Student: The target is a transcription regulator AsnC/Lrp ligand binding domain-containing protein from a marine sediment metagenome.

Target sequence: MEKVYVLLKVEVGSEREVLNALDEIPDIKESYQIHGIYDIIIRVEAETLQEFKDVVYKRIKNIDKIRSTLTMICLKEGDVQVGV

Starting binder: MTDEEREEAMEILFEAIIQLNEEFEKNGEPENREALMKLAKKIMERIKKSRGSNTRQTVRVYDDDFEIPFEAEVPAKKQ

Backbone model:
Amino acid sequence: MEKVYVLLKVEVGSEREVLNALDEIPDIKESYQIHGIYDIIIRVEAETLQEFKDVVYKRIKNIDKIRSTLTMICLKEGDVQVGV
Amino acid sequence: MTDEEREEAMEILFEAIIQLNEEFEKNGEPENREALMKLAKKIMERIKKSRGSNTRQTVRVYDDDFEIPFEAEVPAKKQ
């Protein structure tokens, strides 16, 4: 189980719209509006890092009004491999 | 690392993100790539200090293209 935080910067005034769209993605376990450079933080749980990258993250990016993201993945020691 | 230890790391990561995200805006940090990399780096440093030196956590940070050119704590994969 991969556990990920994604920070989202959204268009001004679209925070609720984006939060509502995020609620429809089942892999997103929590979503909060936050204060700072980024507007929203979400917690994502996926079975694998590849599933997160290829499925979940693409669903997130399909949401209109997201301007940028910053993804932070907490890896186990030894899970990091060379290659993409 | 156990699931419990990993969950503790996630809690520390969350707290660091919330605090530094707000701090950067309050300090008037510019909204550009350098500032975002600085934020990510400070979050990583806070996590390392919070867990002490005995637990290795590797946190990878990605931008919109799913890559950020900055150093996270990196396992020794080519020595």

Tutor: All structures and effects on binding here are computed predictions, untested by experiment.

Student: How does the first trial, E7Q/F14V/R60L on the binder, turn out?

Tutor: It ranks far worse, so the start remains the current lead. On the binder's first helix, E7 forms salt bridges with target K3 and R43, while F14 rests against target Y5, Y32 and I41. Binder strand residue R60 pairs with target I73's backbone. The variant has no reliably modelled pose. Losing charge pairing and aromatic bulk may both hurt, but the effects cannot be separated.

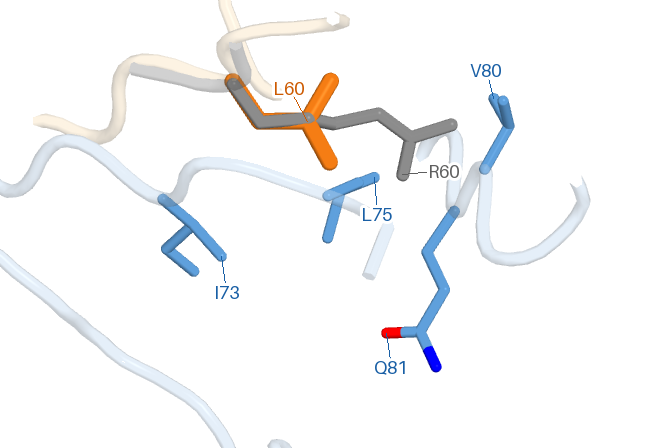
R60L near target I73 and L75, with the old side chain gray, the new one orange and target residues blue. Only one of the repeated predictions is pictured each time, with dashes for its possible hydrogen bonds; the text counts only contacts that most of the models share.

Student: What about R6Y/E29I?

Tutor: This ranks better and becomes the current lead. In the first helix, Y6 gives up arginine's salt bridge to target E2, but lies against target K3, C74 and K76 and hydrogen-bonds to K3's backbone. Binder loop residue I29 settles onto target I37, which glutamate only grazes. Added nonpolar contact at either site could explain the gain.

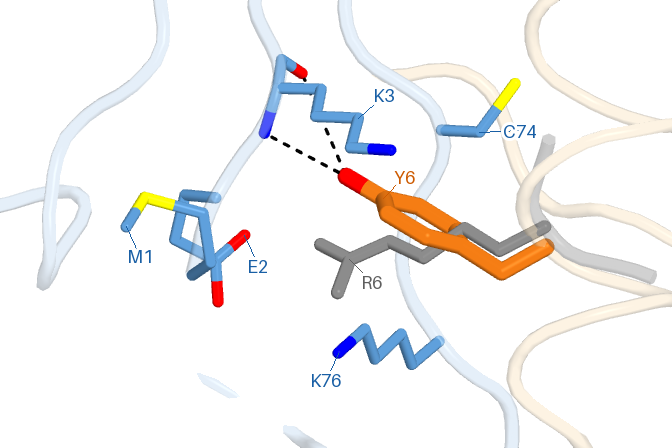
R6Y beside target E2, K3, C74 and K76.

Student: And E7S/V59P/D64E/E67Q?

Tutor: That combination ranks worse. Binder S7 loses the salt bridge to target K3, and loop residue E64 loses aspartate's hydrogen bonds to target Y57 and T69. Binder positions 59 and 67 have little contact before or after, though proline might disturb the strand at 59.

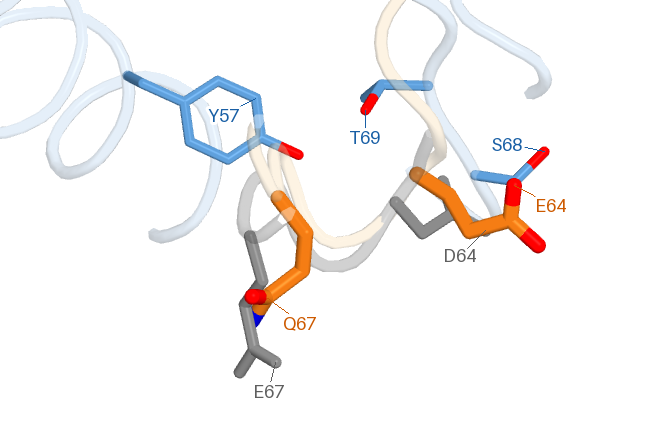
D64E/E67Q with target Y57, S68 and T69.

Student: How does M1A/M10E/F24H/F66L fare?

Tutor: It ranks far worse, with no trustworthy pose. In the current lead, M1 touches target E77, helix residue M10 meets target K3, Y5 and C74, and F24 covers target I37 and Y38. Binder loop residue F66 nestles among target F52, K53, Y57 and T71. Every replacement is smaller or more polar, so together they may remove too much hydrophobic surface.

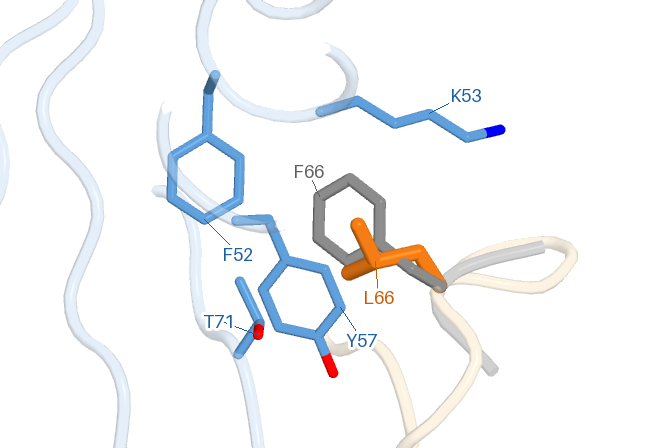
F66L with target F52, K53, Y57 and T71.

Student: What happens with M10S/D64S?

Tutor: The pair ranks worse. Binder S10 stays against target K3 and Y5 but no longer reaches C74. Binder S64 still hydrogen-bonds to target Y57 and the T69 backbone, while losing target S68 and the bond to T69's side chain. Binder L13 also leaves target M72 and I73, so thinner packing may be responsible.

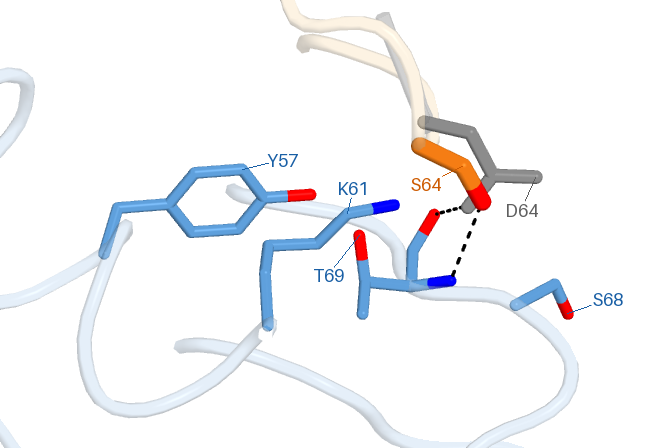
D64S with target Y57, K61, S68 and T69.

Student: And E4A/E25A/D64S?

Tutor: Again the design ranks worse. In the first helix, position 4 makes no lasting contact either way, and A25 adds target I37 to its contact with G36. Binder S64 changes as before, and binder I29 slips off target I37. D64S is common to both setbacks, but neither isolates it.

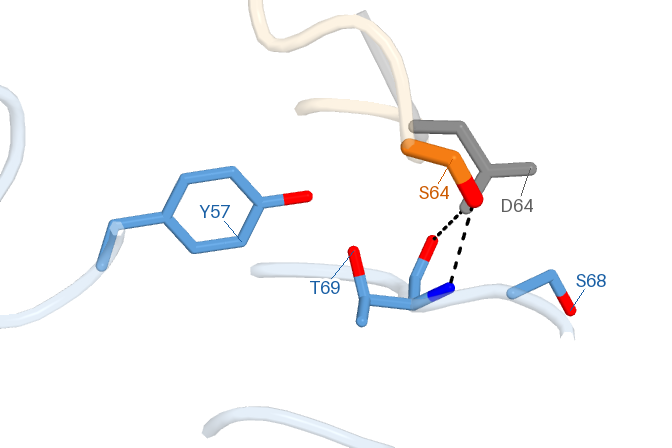
D64S beside target Y57, S68 and T69.

Student: Where does M10S/E23S/F66G land?

Tutor: It ranks far worse, and its placement on the target is uncertain. Binder E23, in the first helix, has no stable contact to lose. Binder M10 and F66 cover separate patches, around target Y5 and F52, and trimming both plausibly leaves this version with too little support.

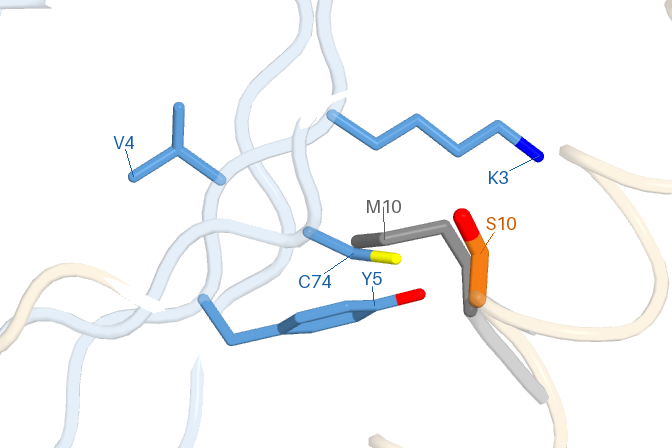
M10S with target K3, V4, Y5 and C74.

Student: What does I17A/V61I do?

Tutor: It ranks better, and both edits join the current lead. Binder helix residue I17 contacts target Y5, L7, I41 and M72, whereas alanine keeps only M72. On the binder strand, the larger I61 retains target L70 and M72. Binder F24 gains target L70, and binder Y62 gains target I73. Perhaps shrinking one side chain while enlarging the other lets helix and strand seat better together.

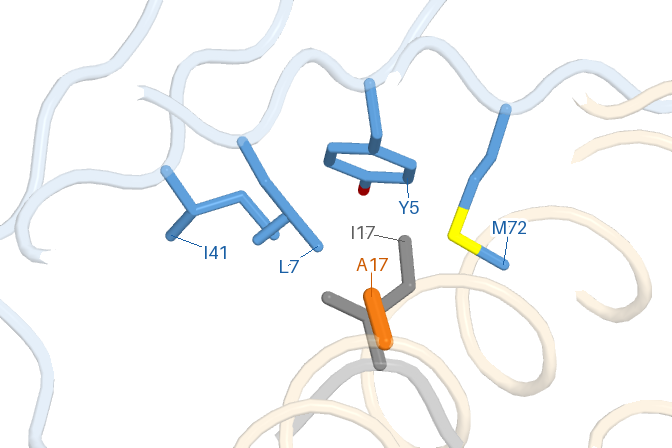
I17A among target Y5, L7, I41 and M72.

Student: How about M10S/F24M/E25A/F66G?

Tutor: This set ranks better and is carried forward. Binder S10 trades packing for a backbone hydrogen bond to target Y5. Binder M24 keeps only target Y38, A25 adds target I37, and G66 abandons the patch around target F52. These contacts, mostly losses, do not explain the gain. M10S/F66G also appeared in a far worse design, so their effect seems to depend on the surrounding sequence.

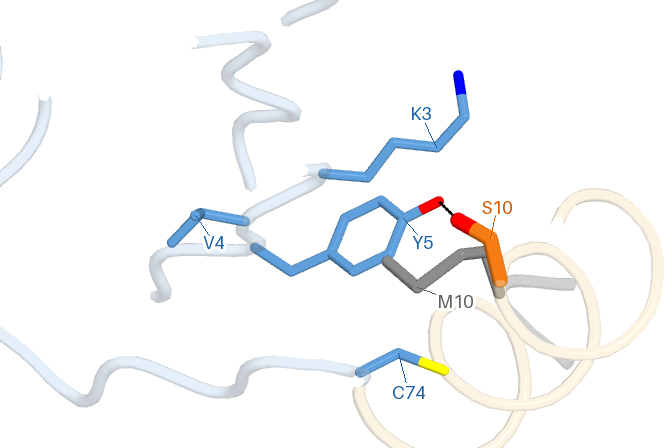
M10S beside target K3, Y5 and C74.

Student: What comes of D3E/N32S?

Tutor: The result ranks far worse. Neither original residue holds the target steadily. Afterward, helix residue E3 just brushes target K76, and loop residue S32 remains free. The binder shifts, with its L13, L20 and M24 losing target I73, M72 and Y38, respectively. Why such mild edits move it is unclear.

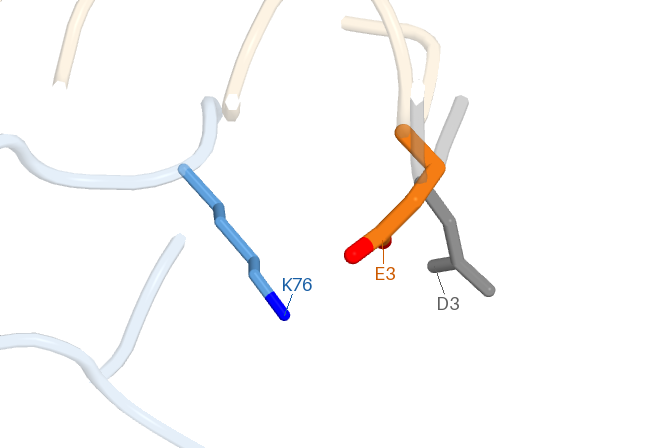
D3E near target K76.

Student: And K26R/D63G/D64S?

Tutor: That ranks better, giving a new current lead. Binder helix residue 26 stays off the target, and strand residue 63 only skims it. Binder S64 keeps the bonds to target T69's backbone but loses target Y57 and S68. The pose shifts, bringing binder E67 onto target I37 and S68, and binder I68 onto target L70. Glycine's flexibility may let the loop rearrange, which could be why D64S fares differently here.

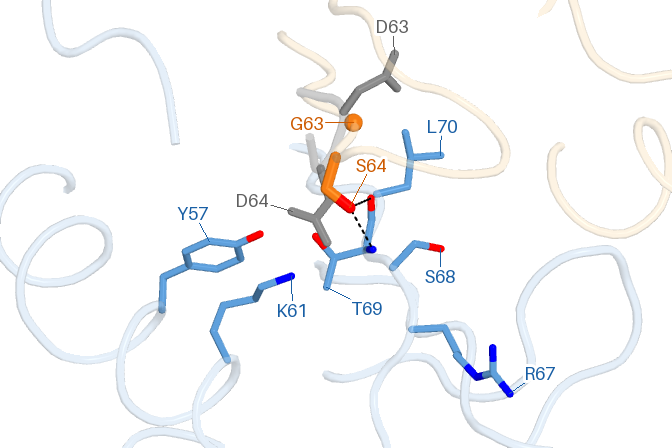
D63G/D64S with target Y57, S68, T69 and L70.

Student: What is the outcome for T58Q/Y62M?

Tutor: It ranks worse. Binder loop position 58 and strand position 62 keep their backbone bonds to target L75 and T71. Methionine retains target I73 but exchanges tyrosine's contact with target G83 for T71. Binder R60 loses target L75, and binder E67 loses its bond to target S68. Preserving backbone pairing is apparently not enough.

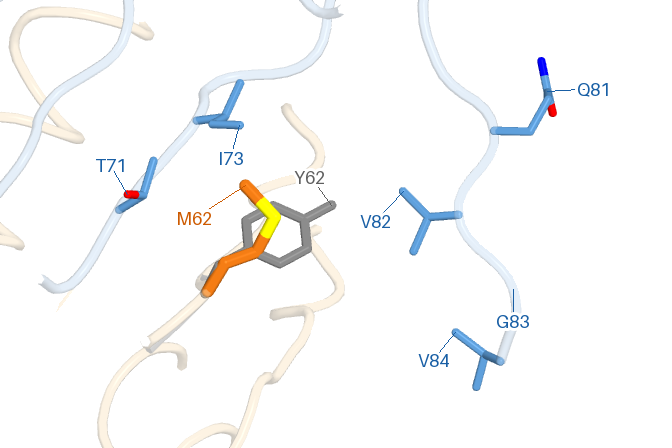
Y62M with target T71, I73 and G83.

Student: How does E22K/I61F/S64P/D65N compare?

Tutor: Against the current lead, it ranks far worse. Binder P64 loses the hydrogen bonds to target T69, consistent with proline having neither a backbone NH nor a hydroxyl. Binder F61 keeps target M72 but loses L70, suggesting an awkward fit for the ring. Binder N65 gains a backbone bond to target Y57, while helix position 22 remains peripheral.

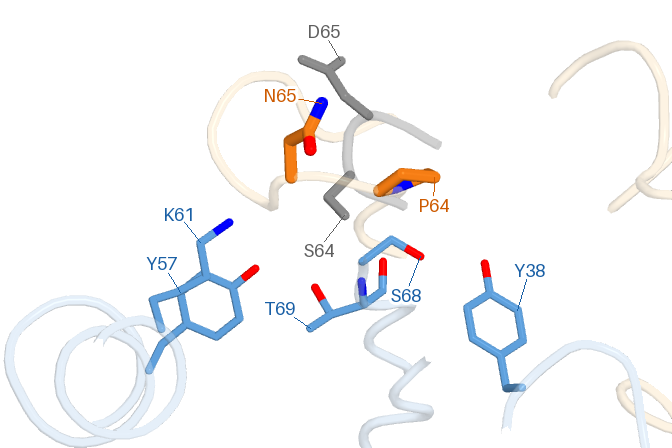
S64P/D65N with target Y38, Y57, S68 and T69.

Student: What about D65K/K77D?

Tutor: These edits rank far worse. Both reverse charges in binder loops. D65 lightly touches target R67 and S68, lysine loses that touch, and binder position 77 stays unengaged. Repulsion from target R67 is conceivable, and binder L20, M24 and I29 lose packing, but the direct contacts explain little.

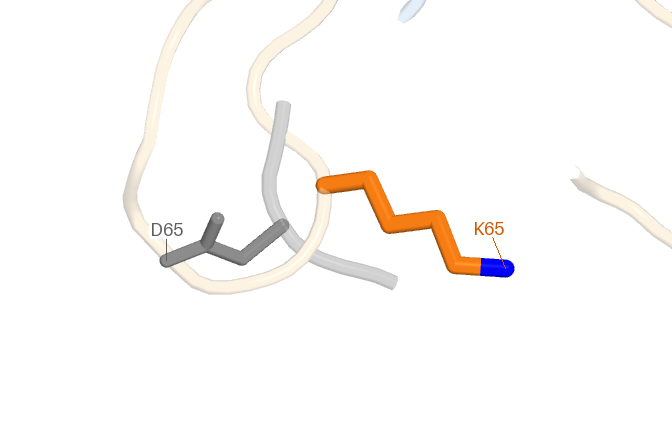
D65K, with no target residue close enough to draw.

Student: And E7K/N21S/E67S?

Tutor: This one ranks worse. Binder K7 loses the salt bridge to the like-charged target K3, and binder S67 lets go of target I37 and S68. In the first helix, S21 preserves asparagine's hydrogen bonds to the backbone of target H35, I37 and Y38, making the other two edits likelier causes.

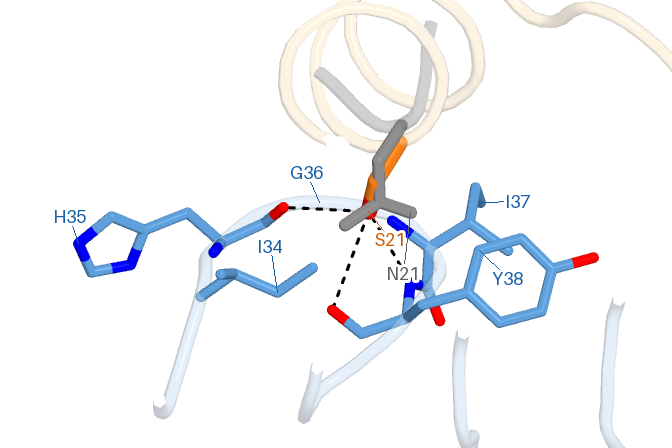
N21S beside target H35, G36, I37 and Y38.

Student: What follows from M1V/A17Y/Y62S/I68S?

Tutor: The design ranks far worse. Binder Y17 gains extensive contact, including target Y5, L7, I41 and L70, but the pose shifts. Binder S62 keeps its backbone bond while losing target I73 and G83, and binder S68 loses target L70. Terminal V1 replaces a backbone bond to target E77 with packing. The tyrosine may wedge the helix aside while the serines strip away nonpolar contact.

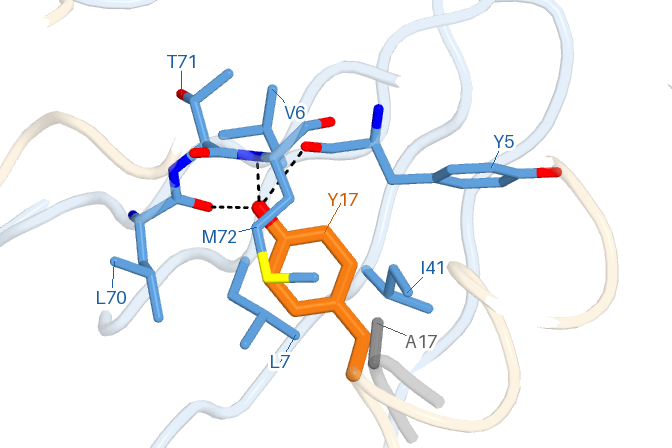
A17Y among target Y5, L7, I41, L70 and M72.

Student: How does E22D/I61V do?

Tutor: It too ranks far worse. Binder D22 now leans on target H35, and binder V61 still meets target L70 and M72. Elsewhere, binder L13, L20 and M24 lose target I73, M72 and Y38. Isoleucine's extra carbon may matter once binder position 17 is alanine, though E22D could contribute.

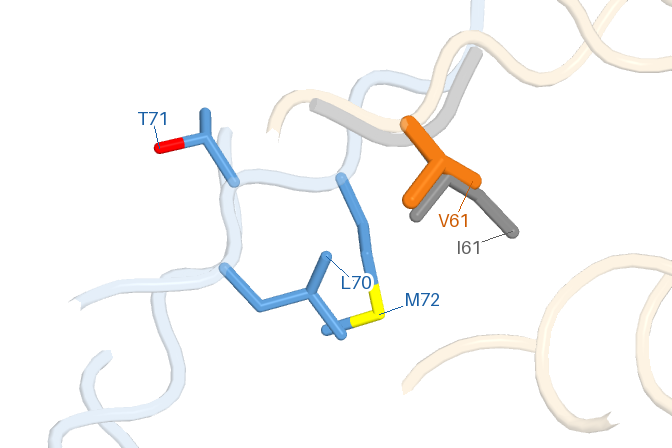
I61V with target L70, T71 and M72.

Student: And A17M/T58E?

Tutor: That pair ranks far worse. Binder E58 keeps threonine's contacts with target L75. Binder M17 reaches beyond target M72 to Y5, L7 and I41, yet the pose moves, and binder L20, M24 and I29 lose their hold on target M72, Y38 and I37. As with tyrosine, bulk at 17 may gain local contact at the expense of the overall fit.

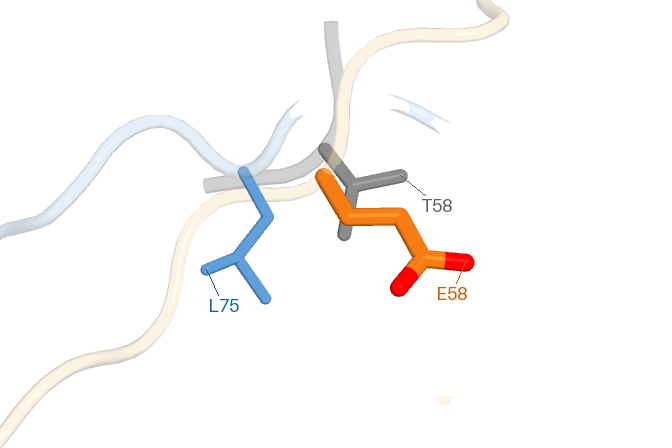
T58E beside target L75.

Student: Which design is best overall?

Tutor: The current lead, carrying R6Y/M10S/I17A/F24M/E25A/K26R/E29I/V61I/D63G/D64S/F66G. It ranks far better than the start, and its interface is predicted with confidence.

Final binder: MTDEEYEEASEILFEAAIQLNEEMARNGIPENREALMKLAKKIMERIKKSRGSNTRQTVRIYGSDGEIPFEAEVPAKKQ

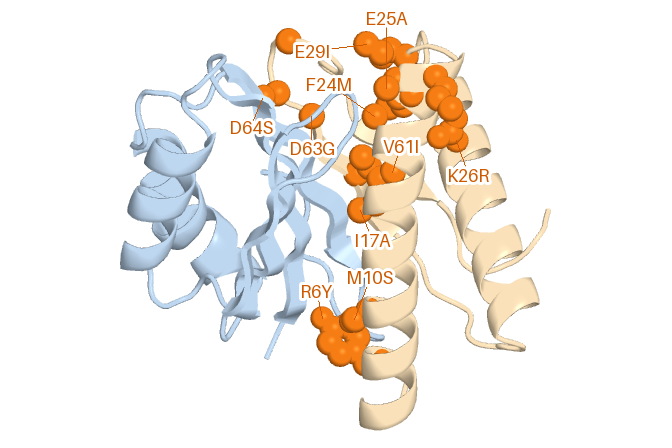
The final complex, with the target pale blue, the binder pale orange and side chains that differ from the start as orange spheres.

Student: So what does this target want from a binder?

Tutor: The predictions favor an extended binder segment whose positions 58, 60, 62 and 64 pair with the backbone of target L75, I73, T71 and T69. Along it, they favor isoleucine at 61 against target L70 and M72, tyrosine at 62 over target I73, and glycine and serine at 63 and 64. Beyond these, binder E67 bonds to target S68 and binder I68 covers target L70.

On the binder helix, the favored design sets hydrophobic Y6, L13, F14 and L20 against the target's strands, with a small residue at 17 and an acid at 7 facing target K3. A polar side chain at 21 bonds to the backbone of the target's H35 to Y38 loop, with nonpolar binder residues at 24, 25 and 29 alongside.

The predictions argue against bulk at binder position 17, lysine at 7, proline at 64, valine or phenylalanine at 61 alongside A17, and shrinking 14, 62 or 68. These preferences are inferred from grouped edits, and even positions with little target contact may change how the whole binder sits.